# Antibody replacements at the surface of a methyltransferase domain

The target is the DNA binding domain-containing protein of the methylated-DNA-[protein]-cysteine S-methyltransferase family, from Microbacteriaceae. Its site consists of an alanine-rich helix, the loop that follows it, and neighboring residues from both ends of the chain.

Target sequence: MDEDFIEGVHAVVEGVPPGHVIAYSQVAALIGSRSARGVGRVMRYYGSALPWWRVVRSDGVVPAERAARAAAHYDAEGTPYTVTANGLRLGRAAFTD

Starting antibody Fv: VH: QVQLQQSRAELARPGASVKMSCKASGYTFTDFAIQWVKQRPGQALEWIGYINPSRGESKNNQKFKDKATLTADKSSSTAYMQLSSLTSDDSAVYYCARMPDEKDYWGQGTTLTVSS VL: DIVLTQSPAILSVTPGDSVSLSCRASQSVLDLLHWYQQRSHESPRLLITYANKLASGIPSRFSGNGSGTDFTLNINSVETEDFGMYFCQQGLYHPKTFGGGTKLEIK

The two are predicted to dock like this:
């Protein structure tokens, strides 16, 4: 993996304030990339030390397997979400500009 | 070293309003939501809601929608809860707390007594 | 709202006994279930997070298990400082809800 890309993802993700989320595609755009899948790979391999719950799909969906851990983080930070049949959904109010 | 210091006990009449405070120290106030919890004597805890100090936004239990107003003041690192239209059912200990992760932090509680 | 039903309501024991406290949710809360202790005239104190994870600074005689709807708090060899109230809380759905509590008292 490209070290500049990895560093860019880390910098953007660590800059997301508590109580907010960012889409994978928004992270990519901020580092001059179109690779939301590349951001996902960085988060998978290097993301355990990052606030991983703050990076979500653009539709706001958090899958069921991560729902309990994500919900706890969202409540701790005051991030609005709803529980769905398939996990959690974050509305537009949770996203950064 | 995280500390939540709550305001002193309140005595109020039915129909009045009271505003309690919860002063946070030992962490970055805007990083965490402050929740409020009600406990009447010998009864279960009830979740009132939380305030997000960064956004100034609250999430309230529907039961308390018209009873409790949650606010925060970033400059003093203090969260507030205002209870309106008081009745004897509002007599309780009220706690502020951060939501649990691996560790919890609770204020000492503020006792409200509503008597005629 | 998610109802958490705790049983028994009162549990009378002698120090050194081992006990189990039950919490049942009206629908699945996954593993996002916390246990708190509350001694007389004190604020609640977190014992267990995520159904089975021991909170920071809590003695290993406390343990938890369960997922979905059925949860248990275990206290192995109750000590005198353990007497008081025990509550479960679900953290998944809004509003957050607590169980009615179990009073652990000396026989």

Numbering is sequential along each chain. Antibody residues are marked VH or VL, and unmarked residues belong to the target. None of these antibodies has been made or assayed; all structures and binding effects are computed.

At the start, VL lies against A68, R69 and A72 and reaches D75, Y81 and V83, while VH contacts P18, H20, D75, A76, G78 and A93. Each design is built from the best design so far and compared with it.

## The loop from G78 to V83

The first design, VL Y93K, replaces a CDR3 tyrosine that packs against V83. Predicted binding is greatly reduced. The antibody cannot be placed reliably on the target, probably because a flexible, charged lysine is a poor cover for a nonpolar valine.

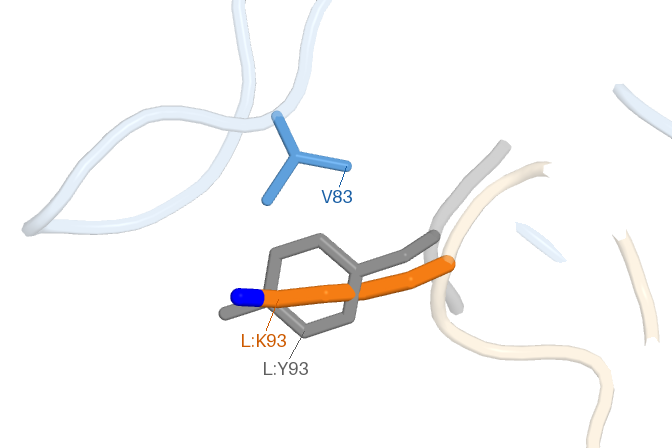
VL Y93K near V83, with the old side chain in gray, the new one in orange and the target in blue. Dashes in these pictures mark polar contacts in a single prediction; the text follows the consensus of the predictions, so the two can differ.

VH Y50F removes the hydroxyl from a CDR2 tyrosine that rests on G78. Predicted affinity is lower. The ring stays on G78 and VH F32 gains contact with A76, but VL H94 loses its packing on Y81. The hydroxyl has no evident hydrogen bond to the target, so it may instead help organize the antibody loops.

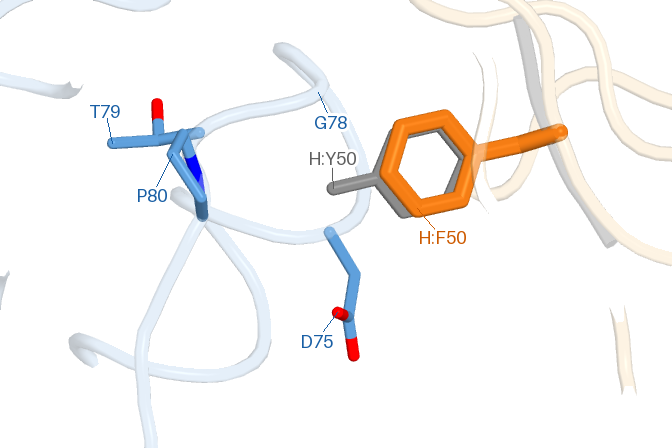
VH Y50F with target residues D75, G78, T79 and P80.

VH Y50S exchanges the same tyrosine over G78 for a small side chain that still has a hydroxyl. Predicted binding is much weaker, and no dependable binding mode emerges. Glycine exposes the backbone, which a flat ring can cover and serine is probably too short to reach.

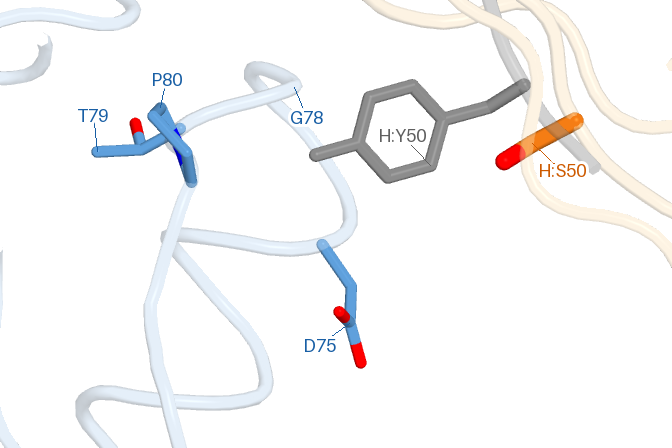
VH Y50S beside D75 and the G78–P80 segment.

In VL CDR3, H94F replaces a histidine that hydrogen-bonds to D75 and packs on Y81. Predicted binding is essentially unchanged, and the starting antibody is retained. Phenylalanine keeps the Y81 contact without the hydrogen bond, suggesting that ring packing supplies much of this position's value.

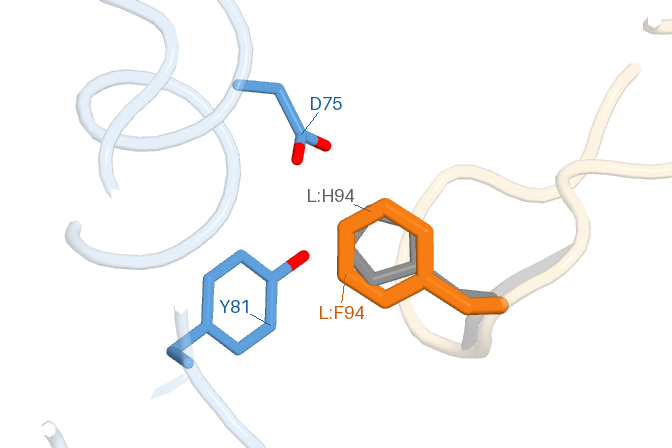
VL H94F with D75 and Y81.

VH Y50K puts a long, positively charged side chain in place of the ring on G78. The modelled interface deteriorates sharply, leaving the antibody's position uncertain. D75 is nearby, but the opposite charge apparently cannot make up for losing a flat packing surface.

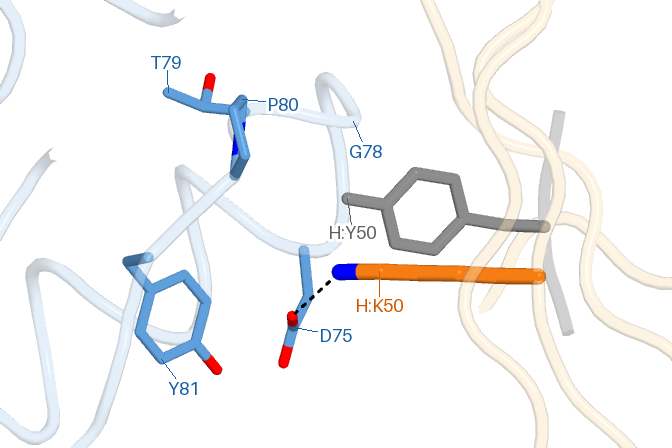
VH Y50K near D75, G78, P80 and Y81.

VL H94Y substitutes tyrosine for the histidine that contacts D75 and Y81. Predicted affinity is higher, and this becomes the best design so far. Tyrosine preserves both interactions, and the backbone of VL G91 gains a hydrogen bond to Y81. A six-membered ring with a polar tip may seat the loop better than either histidine or phenylalanine.

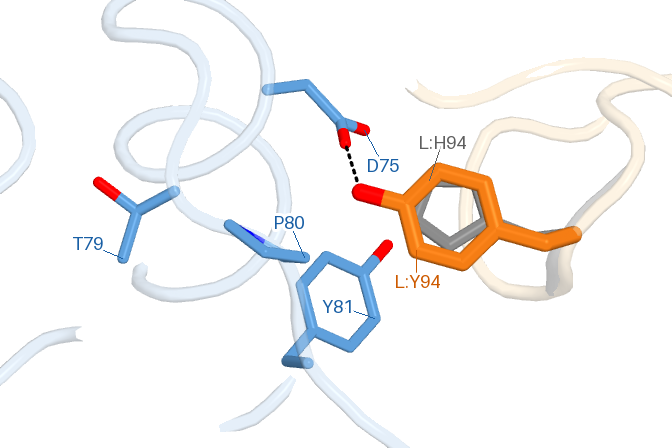
VL H94Y with D75, T79, P80 and Y81.

## The CDR2 loops and their surroundings

VH R55K changes an arginine that packs on H20 and hydrogen-bonds to both H20 and the A93 backbone. Predicted binding stays about the same, and the replacement is not adopted. Lysine still packs on H20 and bonds to the G19 backbone instead. Either long, basic side chain seems able to find a partner here.

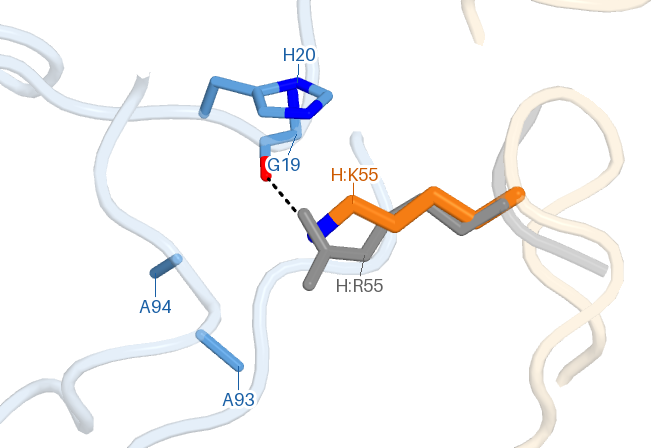
VH R55K among G19, H20, A93 and A94.

The next design combines VH Y50F/N52R with VL Y50S. Both original VH residues pack on G78, with VH N52 also bonding to its backbone, while VL Y50 lies against R69 and A72. The combination is expected to hurt binding severely, and it yields no trustworthy complex. VH Y50F is already unfavorable alone, but the loss cannot be divided among the three replacements.

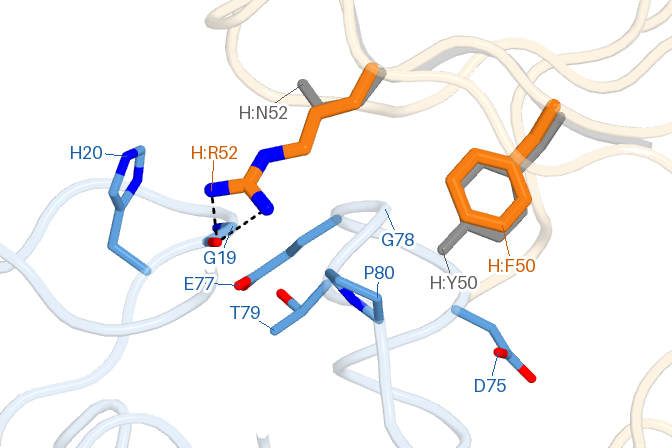
The VH Y50F/N52R replacements near H20, D75, E77 and G78.

VL Y50K changes only the tyrosine lying against R69 and A72. Predicted affinity is far lower, with no well-defined orientation on the target. Lysine removes the ring and brings a positive charge close to R69, so repulsion is a plausible contributor.

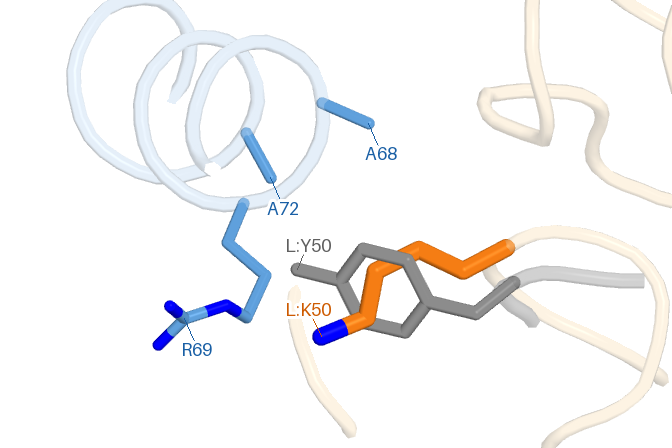
VL Y50K facing A68, R69 and A72.

VH R55K is next joined by VL Y50E/G91L. The original residues contact H20 and A93 (VH R55), R69 and A72 (VL Y50), and, through the backbone, Y81 (VL G91). The modelled interface improves, and all three replacements are carried forward.

VH K55 packs on H20 and bonds to the A93 backbone. VL E50 forms a salt bridge with R69, and VL L91 adds packing on D75 while keeping the backbone bond to Y81. VL L32 loses contact with A68, and VL Y94 loses its bond to D75. Charge pairing and added bulk could both contribute, but this design does not separate them.

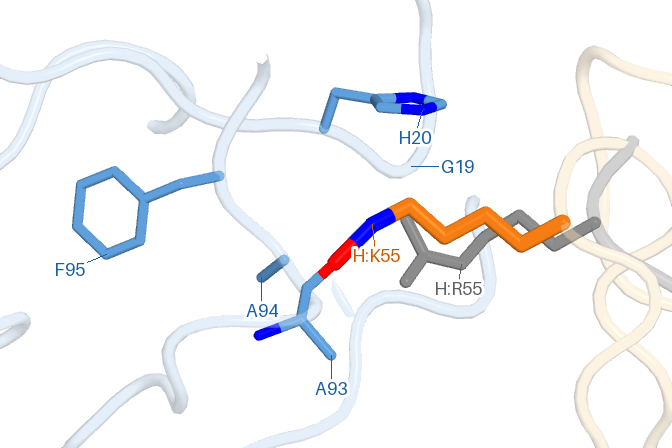
VH R55K, one of the three replacements, with G19, H20, A93 and F95.

## The helix from A68 to E77 and its flanks

VL L91G takes away the leucine side chain that packs on D75, leaving the other replacements in place. Predicted binding is markedly reduced. The backbone bond to Y81 survives, but the D75 packing goes, as do the contact of VH M99 with A76 and the salt bridges from VL D31 and VL E50 to R69. These scattered losses suggest that leucine helps position the antibody along the helix.

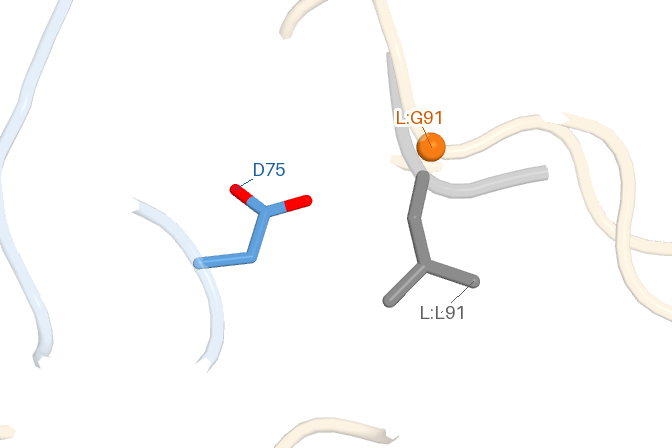
VL L91G next to D75.

Another design pairs VH P100N with VL L32M/E50H. VH P100 only grazes A76, VL L32 packs on A71 and A72, and VL E50 pairs with R69. Predicted binding is far weaker, and the model does not settle on a credible arrangement. Loss of proline's rigidity, a changed fit against the alanines and removal of the negative charge are all possible causes.

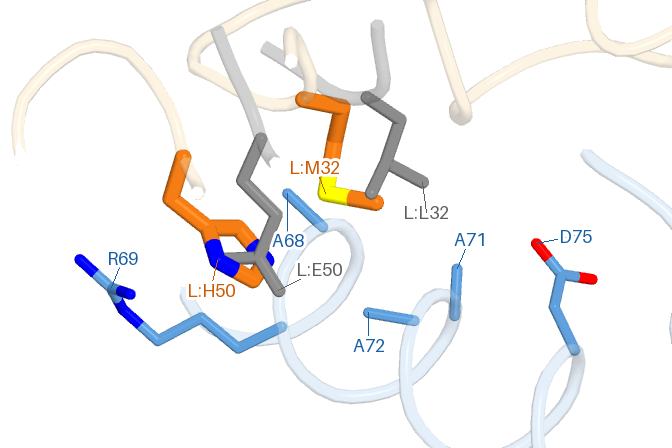
The VL L32M/E50H replacements along A68, R69, A71, A72 and D75.

VH N52H replaces the asparagine that packs on G78 and hydrogen-bonds to its backbone. Predicted affinity drops steeply, and the docking becomes unreliable. Histidine can also form hydrogen bonds, but its larger ring probably cannot reproduce the amide's geometry so close to the target backbone.

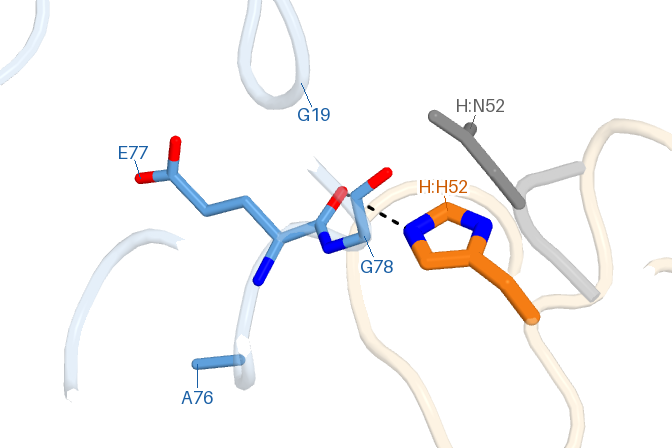
VH N52H with G19, A76, E77 and G78.

In VH CDR1, F32R changes a phenylalanine that makes only marginal contact with A76. Predicted binding is improved, making this the best design so far. Arginine packs on A76, while VL L91 no longer packs on D75. The long side chain may reach the alanine more easily than the ring does; no new salt bridge appears to explain the gain.

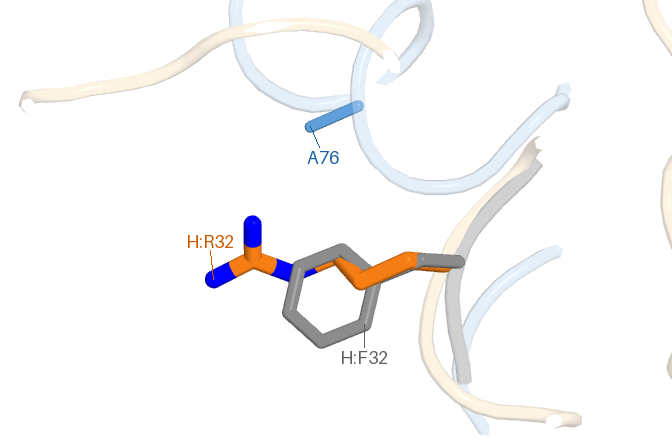
VH F32R beside A76.

VH Y50L/K55R and VL L92I are introduced together. VH Y50 covers G78, VH K55 contacts H20 and A93, and VL L92 packs on V83 with a backbone bond to Y81. The modelled interface deteriorates greatly. VH R55 recovers its original contacts and VL I92 keeps those of leucine, but VH L50 has no consistent target contact and VL Y94 loses its packing on Y81. Given the earlier results at VH 50, removal of that tyrosine is the leading suspect, although it is not isolated here.

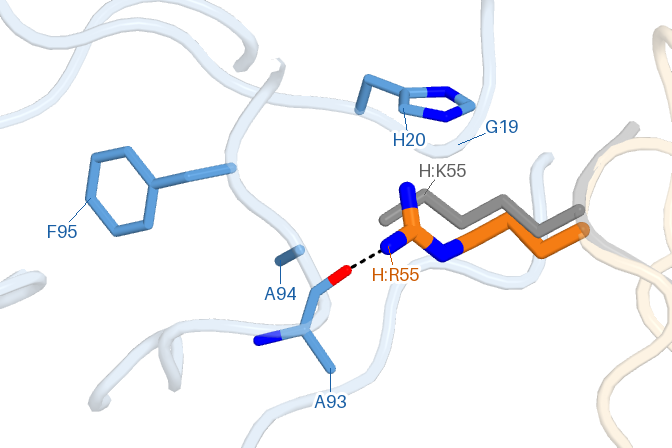
VH K55R, one part of the combination, near G19, H20, A93 and F95.

VL L30F/E50I/L91I alters a leucine packed on A68, a glutamate that now only brushes A72, and the leucine whose backbone bonds to Y81. Predicted binding is much weaker, and no convincing placement is found. A larger ring and two side chains branched near the backbone may fit poorly against the helix, but their individual effects are unknown.

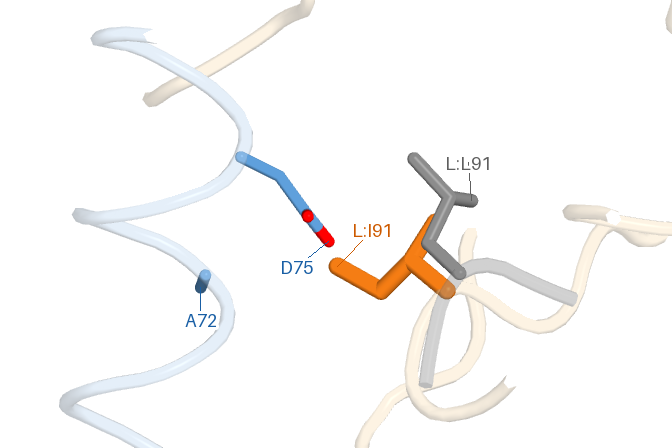
VL L91I, one part of the combination, with A72 and D75.

In VH CDR3, D101P replaces an aspartate with no persistent target contact. The replacement is expected to hurt binding substantially. The proline packs on A72, as does VL E50, and VL L91 regains D75, but VL Y94 loses its contact with Y81. Proline may distort the loop, and the added packing evidently does not compensate.

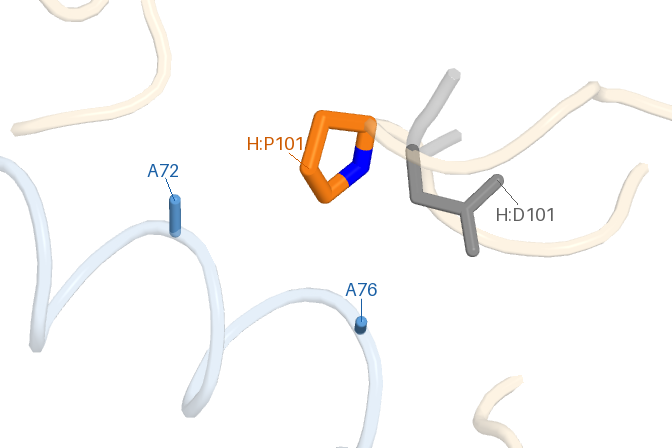
VH D101P near A72 and A76.

VL L91G is examined in the background containing VH R32, where the leucine's only steady target contact is its backbone bond to Y81. Predicted affinity is far lower. Glycine retains that bond, so the contacts do not explain the result. Leucine may support the antibody's own structure or restrain a loop that glycine leaves flexible.

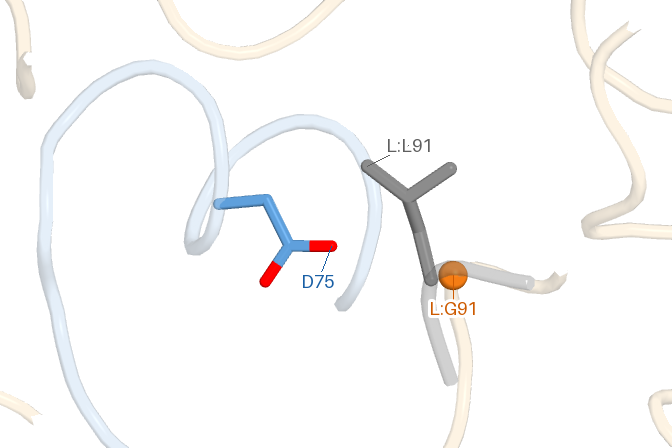
VL L91G with D75, in the design carrying VH R32.

## The interface as a whole

The best design overall carries VH F32R/R55K and VL Y50E/G91L/H94Y. Its predicted binding is much stronger than that of the starting antibody, and its interface is modelled with confidence.

Final sequence: VH: QVQLQQSRAELARPGASVKMSCKASGYTFTDRAIQWVKQRPGQALEWIGYINPSKGESKNNQKFKDKATLTADKSSSTAYMQLSSLTSDDSAVYYCARMPDEKDYWGQGTTLTVSS VL: DIVLTQSPAILSVTPGDSVSLSCRASQSVLDLLHWYQQRSHESPRLLITEANKLASGIPSRFSGNGSGTDFTLNINSVETEDFGMYFCQQLLYYPKTFGGGTKLEIK

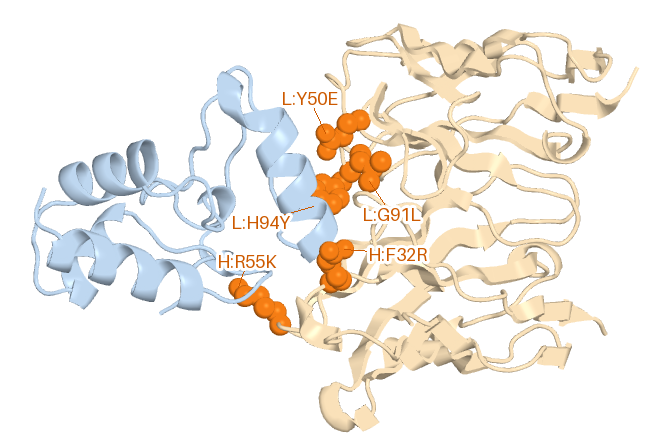
The final complex, with the target in pale blue, the antibody in pale orange and side chains that differ from the start as orange spheres.

At G78, the predictions favor a flat ring and a compact amide: tyrosine at VH 50 and asparagine at VH 52. Around Y81 and V83, they favor tyrosines at VL 93 and VL 94, with leucine at VL 91 even when its side chain makes no steady target contact. The backbones of VL L91 and VL L92 bond to Y81, and VL K96 links Y81 and D75 through a hydrogen bond and a salt bridge.

The helix is covered largely by aliphatic surfaces, with VL L30 and VL L32 over the A68–A72 stretch and VH M99 on D75 and A76. Arginine is favored over phenylalanine at VH 32, beside the backbone bond from VH A33 to A76. At the edge, VH D31 rests on P18, and VH 55 accepts either lysine or arginine against H20. Glutamate is compatible with VL 50, although its benefit is never isolated and its salt bridge to R69 is absent from the final model.

The predictions disfavor lysine facing V83 or R69, the tested alternatives to tyrosine at VH 50, histidine at VH 52, glycine in place of VL L91, and proline at VH 101. Overall, they favor side chains that fit closely over the target's small residues and preserve the shape of the antibody loops, which appears to matter more than adding contacts.